Engineer: The target is thioredoxin from Kurthia: MSILHITNPQQINEQVATNKMVVLNFWATWCGPCRMFAEVLEQLDDNNDDIQVLKVNVDEHPEISEKFDVMGIPHTRVILNNSMYEPLVGHIPLEQLEPMLRSEIDGQ
The starting nanobody, numbered sequentially along the chain, is: QVQLVESGGGSVQAGGSLRLSCAASGQTSSISTMGWFRQAPGKEREGVAALNTNSGSTYYADSVKGRFTVSLDNAKNTVYLQMNSLKPEDTALYYCAALELDFNPTLRPEKYDYWGQGTQVTVSA

Modelled complex:
Amino acid sequence: MSILHITNPQQINEQVATNKMVVLNFWATWCGPCRMFAEVLEQLDDNNDDIQVLKVNVDEHPEISEKFDVMGIPHTRVILNNSMYEPLVGHIPLEQLEPMLRSEIDGQ
Amino acid sequence: QVQLVESGGGSVQAGGSLRLSCAASGQTSSISTMGWFRQAPGKEREGVAALNTNSGSTYYADSVKGRFTVSLDNAKNTVYLQMNSLKPEDTALYYCAALELDFNPTLRPEKYDYWGQGTQVTVSA
């Protein structure tokens, strides 16, 4: 799948409604750990055709960031089968993130 | 941005049934949860039922389980509350509410973004 850059809140609802897992990531250009995590998210997207990655730039969309109570970045929300998990904050290596997400998907 | 209009309230004797409707209009694309709430005189507003508009998952207050059913007609952007086996303690002003981008149904009224004006349900003994 291709990573989708969010420009409005209805896109998020649409993607959650049509995808088994959505990984919603909040980031900014000035955020060093966000750049490192972007590489993890690219690999996650490349490896998994049942995971849709969505990215929200917090400087461009502060209203969406406020709705999700984003206090620090990278900030990530995982939604599986329309059920939203607690936030994941910070950079997470692919070797930790991907098995965790696969375990949730495969246990459904 | 989102308008909610309730209908279907009225008076009924105990043991009777009513069906409430809530029509949603406006910018509804980001609404992910719809809920029903009620407030009796002198009491706090309380959650009755909630529904995830994408998955259809539902959650009910213990006091109404088995008697009330929440459902959605996506084509009409309308949520319903079927109320069976009504009791005098169900007497209240019933509100429809909508919540953006929160995918777990909740009965916590402080979470909801939009509210209707309410429809009265009166159940006589």

Analyst: All structures and binding changes here are computed predictions, not lab measurements.

Engineer: How does the binder's Asn54→Asp + Leu101→Phe fare against the starting reference?

Analyst: Far worse, with no credible complex predicted. In the reference, CDR2's Asn54 hydrogen-bonds to the target's Asn13 and Asn82, while CDR3's Leu101 nestles against Pro9, Ile12, Asn13, Lys67 and Phe68. Aspartate removes a hydrogen-bond donor and phenylalanine adds bulk; either might be responsible.

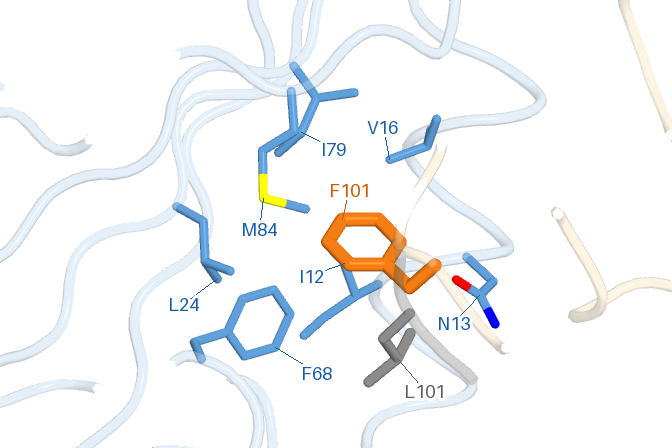
Leu101→Phe near target Ile12, Asn13, Val16 and Phe68, with the old side chain gray, the new orange and target residues blue. In every panel, a dashed line is a polar contact in that particular model; the text counts only contacts that most of the models share.

Engineer: What's Ser32→Asp + Ser55→Gly likely to do to binding?

Analyst: It's predicted to diminish it sharply, leaving no reliable placement. CDR1's Ser32 only grazes target Asn13, and CDR2's Ser55 rests against Asn82. The pair adds a charge and deletes a contacting side chain, effects this design can't separate.

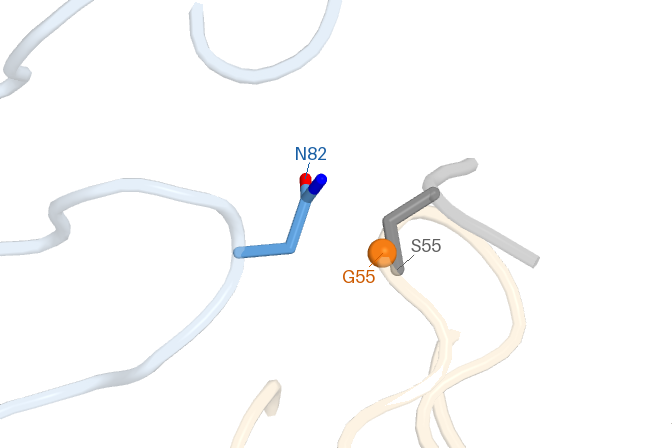
Ser55→Gly beside target Asn82.

Engineer: With Leu101→Phe alone, does the binder hold on any differently?

Analyst: Yes, it's predicted to lose hold badly, with no dependable docking. So this swap is damaging by itself. The largely hydrophobic patch around target Pro9, Ile12 and Phe68 apparently fits branched leucine better than a broad, rigid ring.

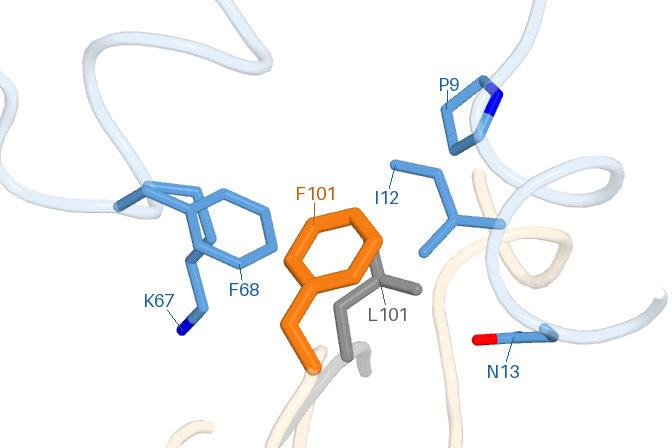
Leu101→Phe among target Pro9, Ile12, Asn13, Lys67 and Phe68.

Engineer: How does Ser30→Glu + Ser55→Asn compare with the reference?

Analyst: It's predicted to fare far worse, without a convincing bound arrangement. CDR1's Ser30 normally lies against target Pro9, and Ser55 against Asn82. Both replacements are larger, so crowding at either site is plausible.

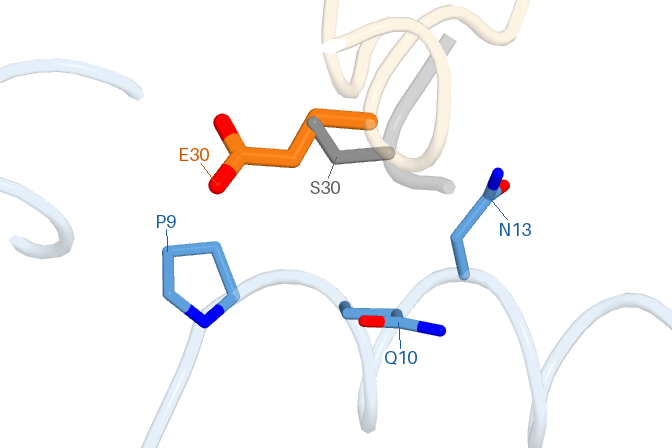
Ser30→Glu near target Pro9, Gln10 and Asn13.

Engineer: What should Asn52→Lys + Ser55→Ala do?

Analyst: It's expected to weaken binding greatly; the complex becomes uncertain. Both CDR2 positions border target Asn82, Asn52 only lightly. A long, charged lysine may fit poorly there, though Ser55's lost hydroxyl could also matter.

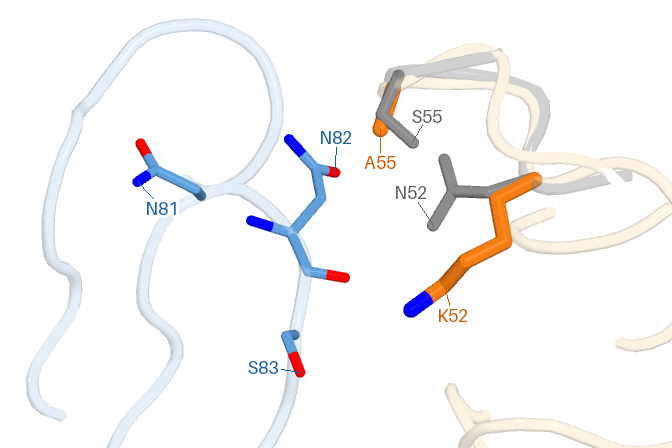
Asn52→Lys + Ser55→Ala, overlaid on the reference's pose, near target Asn81, Asn82 and Ser83.

Engineer: Does Asn52→Leu + Lys111→Glu change the hold?

Analyst: Yes, the predicted hold is much poorer, with no trustworthy pose. Leucine removes a polar amide beside target Asn82. CDR3's Lys111 has no lasting target contact, but its charge reversal could act indirectly.

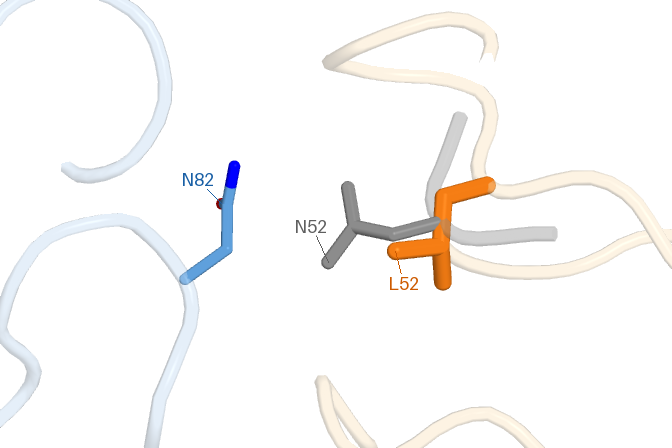
Asn52→Leu beside target Asn82.

Engineer: How does Leu99→Gly fare?

Analyst: Worse, in the prediction. CDR3's Leu99 just brushes target Lys67, and glycine loses that touch. So small a contact explains little; glycine may also loosen the loop.

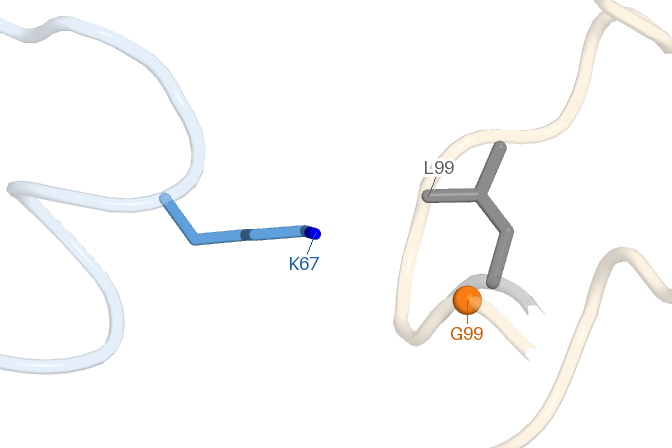
Leu99→Gly near target Lys67.

Engineer: What's Asn52→Ser likely to do?

Analyst: It's predicted to diminish binding. Serine still skims target Asn82, but the binder's Asn104, in CDR3, loses its hydrogen bond to Ser83. Asn52 may help organize the neighboring contacts.

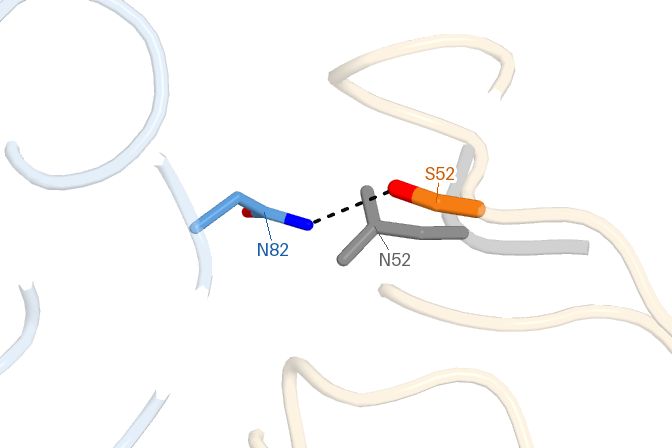
Asn52→Ser beside target Asn82.

Engineer: Does Ser30→His alter the grip?

Analyst: Yes, it's expected to weaken. Histidine keeps the contact with target Pro9 and adds Gln10, so touching more isn't automatically better. Its ring may sit awkwardly against this helix.

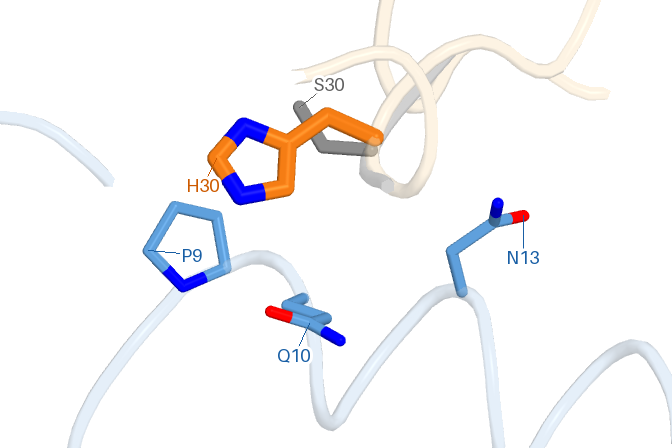
Ser30→His near target Pro9, Gln10 and Asn13.

Engineer: How does Leu99→Ala + Glu110→Gly compare?

Analyst: It's predicted to fare better and becomes the reference. Neither new CDR3 residue touches the target steadily, but the binder's Ser30 now reaches Gln10. The loops may settle differently, though neither swap can be credited alone.

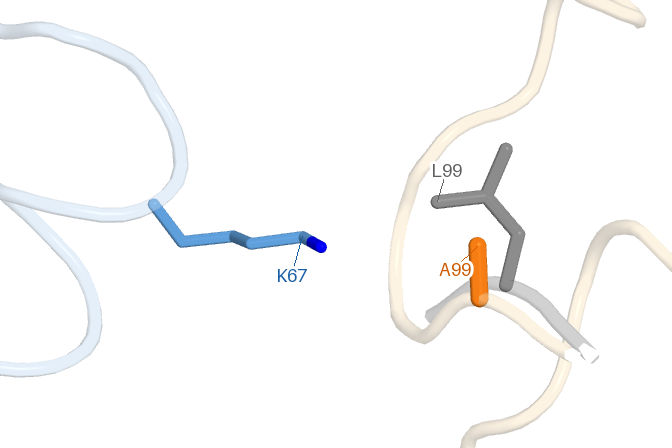
Leu99→Ala near target Lys67.

Engineer: What would Asp113→Glu do to binding?

Analyst: Nothing much, by prediction, so the reference stays. Either acid at this CDR3 position forms a salt bridge with target Lys67, whose flexible side chain presumably accommodates the extra length.

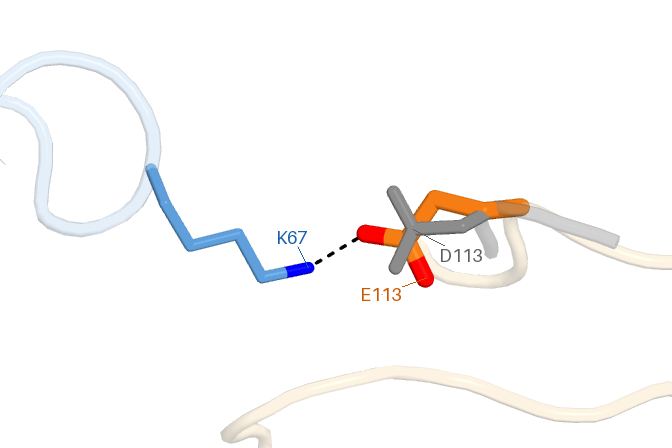
Asp113→Glu with target Lys67.

Engineer: With Ser29→Leu + Arg108→Glu, does it hold differently?

Analyst: Yes, it's predicted to hold better, and both swaps carry forward. CDR1's Leu29 keeps serine's contact with target Gln10 and its backbone hydrogen bond to Asn13. CDR3's position 108 stays off the interface, and the binder's Phe103 loses contact with Asn13. These contacts don't explain the gain.

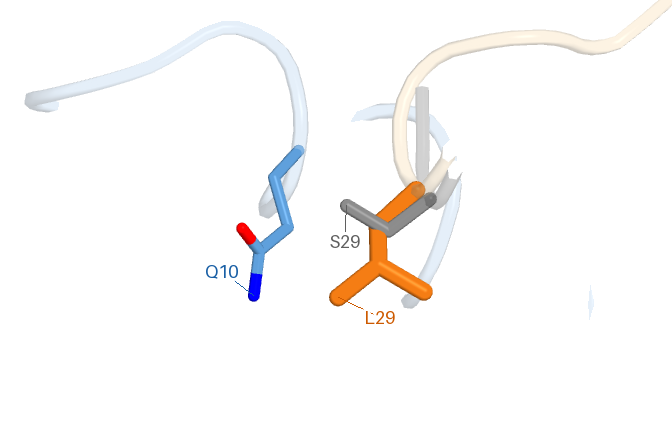
Ser29→Leu beside target Gln10.

Engineer: How does Ser30→Val + Asn54→Leu fare?

Analyst: Far worse, with no settled complex predicted. Leucine can't make Asn54's side-chain hydrogen bonds to target Asn13 and Asn82, a plausible cause, though branched valine might also crowd Pro9 and Gln10.

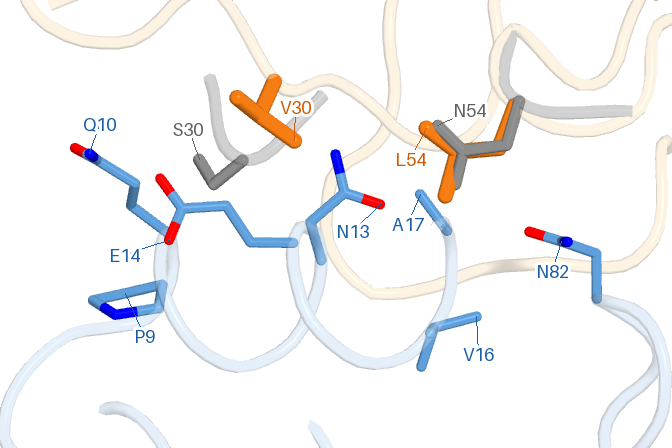
Ser30→Val + Asn54→Leu, overlaid on the reference's pose, near target Pro9, Gln10, Asn13, Ala17 and Asn82.

Engineer: What's the likely effect of Ser30→Thr + Asp113→Ser?

Analyst: Binding is predicted to weaken. Threonine retains target Pro9 and Gln10, but uncharged Ser113 gives up the Lys67 salt bridge, and the binder's Leu101 slips off Pro9. The lost charge pairing is a reasonable suspect, though it isn't isolated.

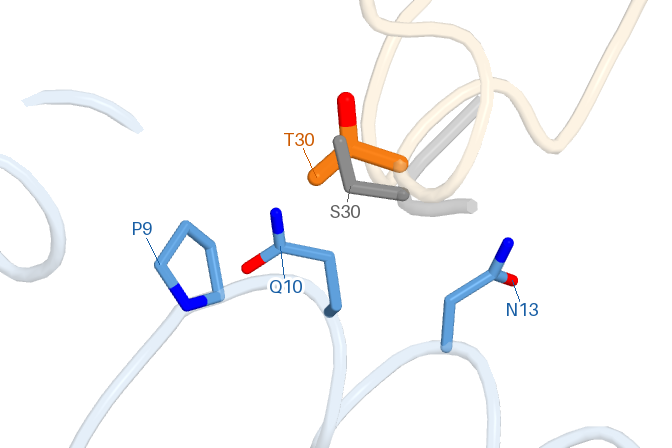
Ser30→Thr near target Pro9, Gln10 and Asn13.

Engineer: Does Thr33→Leu change the hold?

Analyst: Yes, the predicted hold improves, making this the reference. Neither side chain at this CDR1 position steadily contacts the target, yet the binder's Asn52 now sits against Asn82. Leucine may be supporting CDR2 from within the nanobody.

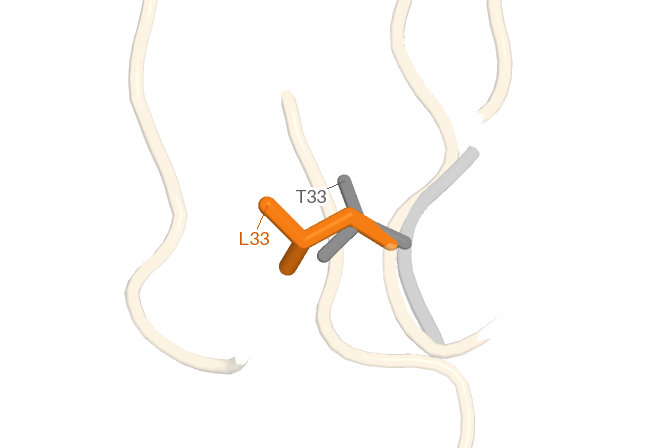
Thr33→Leu, with no target residue close enough to draw.

Engineer: How does Ser30→Gly + Asp102→Trp compare?

Analyst: It's predicted to fare far worse. In CDR3, Asp102 scarcely meets target Met84, whereas tryptophan spreads over Val16, Ile79 and Asn82 through Met84. Although Leu101 gains target Lys67, it loses Asn13, Phe103 loses Met84, and Asn52 loses a hydrogen bond to Asn82's backbone. Gly30 also largely lets go of the helix. The big ring may displace better contacts, but the swaps are confounded.

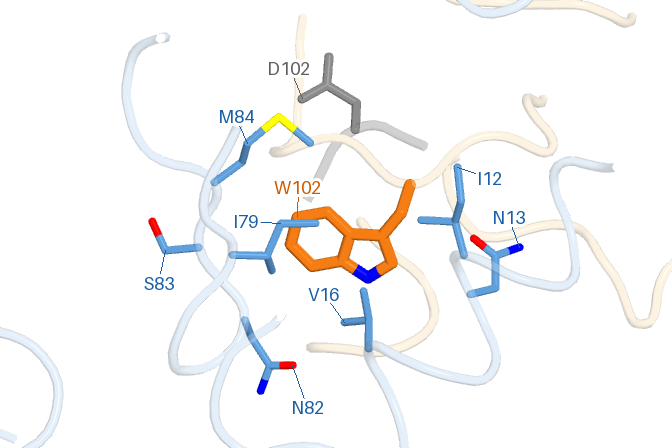
Asp102→Trp near target Val16, Ile79, Asn82, Ser83 and Met84.

Engineer: What's Ser55→Gly likely to do by itself?

Analyst: It's expected to diminish binding. Glycine hardly reaches target Asn82, and the neighboring Asn54 stops nestling against it too. Serine's small side chain seems to keep this turn seated.

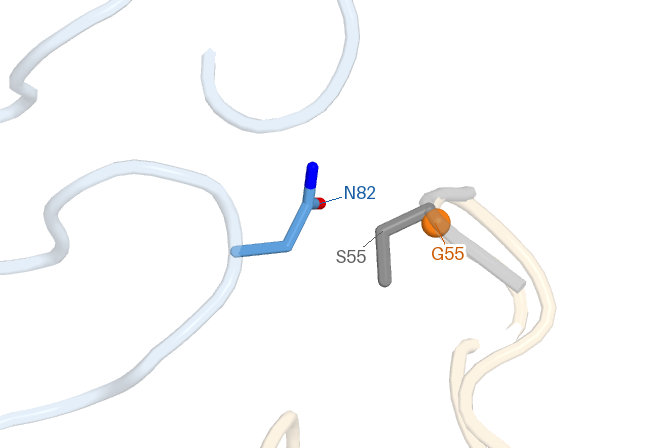
Ser55→Gly next to target Asn82.

Engineer: Does Asn104→Ser make the binder hold differently?

Analyst: Yes, it's predicted to lose a great deal of hold. Asn104 lies against target Met84 and hydrogen-bonds to its backbone. Serine, probably too short, keeps only a faint touch, and the binder's Asn52 loses close contact with Asn82.

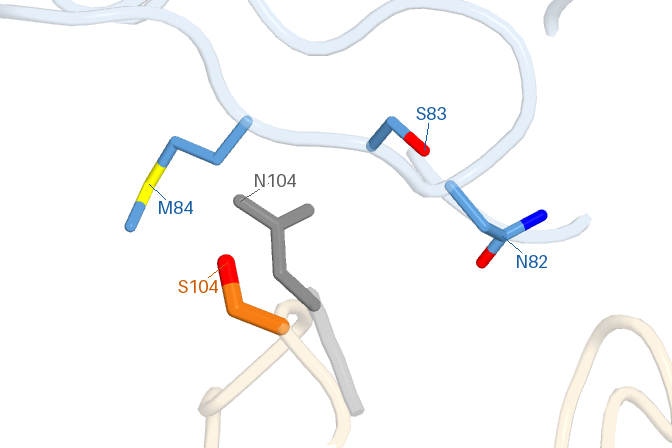
Asn104→Ser near target Asn82, Ser83 and Met84.

Engineer: How does Ser30→Pro + Phe103→Trp fare?

Analyst: Far worse, by prediction. Phe103 sits against the target's hydrophobic Val16, Ile79 and Met84. Tryptophan trades Met84 for Ile12 and Asn82 and hydrogen-bonds to Asn13. Pro30 keeps serine's contacts, but the binder's Leu29 shifts, and both it and Ile31 lose their backbone hydrogen bonds to Asn13. Proline's rigidity or tryptophan's bulk could be dislodging CDR1.

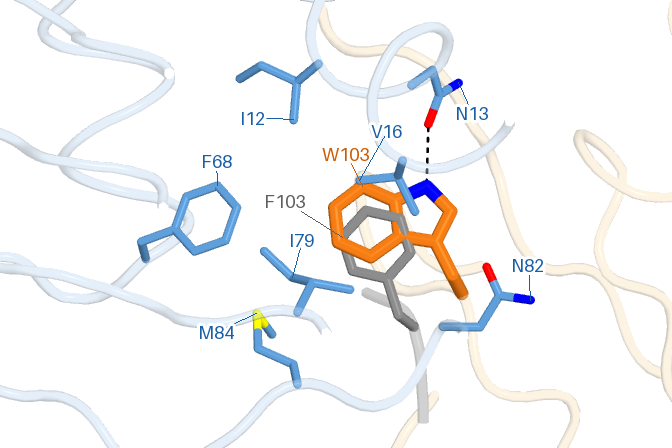
Phe103→Trp among target Ile12, Asn13, Val16, Ile79, Asn82 and Met84.

Engineer: Which design is best overall?

Analyst: The one with Ser29→Leu + Thr33→Leu + Leu99→Ala + Arg108→Glu + Glu110→Gly. It has a confidently modelled interface and is predicted to bind far better than the start: QVQLVESGGGSVQAGGSLRLSCAASGQTLSISLMGWFRQAPGKEREGVAALNTNSGSTYYADSVKGRFTVSLDNAKNTVYLQMNSLKPEDTALYYCAAAELDFNPTLEPGKYDYWGQGTQVTVSA

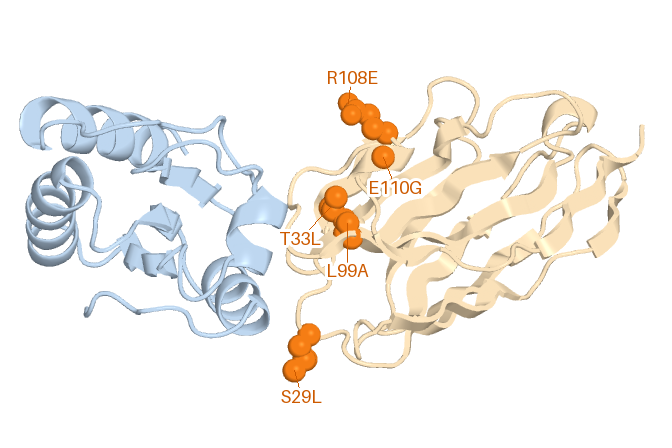
The final complex, target pale blue and binder pale orange, with side chains that differ from the start as orange spheres.

Engineer: So what does this target want from a binder?

Analyst: The predictions favor moderately sized hydrophobic side chains in CDR3: Leu101 against target Pro9, Ile12 and Phe68, and Phe103 against Val16, Ile79 and Met84. Around them they favor polar partners. The binder's Asn54 and the backbones of residues 29 and 31 bond to target Asn13; Asn52, Asn54 and Ser55 surround Asn82; and Asn104 reaches Met84's backbone. Target Lys67 pairs with either acid at 113 and with Glu100's backbone. Small Ser30 suits Pro9 and Gln10.

They disfavor phenylalanine at 101, histidine at 30, serine at 52 or 104, and glycine at 55 or 99. Tryptophan at 102 or 103 and replacements for Asn54 also look risky, though seen only in pairs. The predicted gains come from keeping the central residues and changing peripheral or supporting ones, most clearly Thr33→Leu.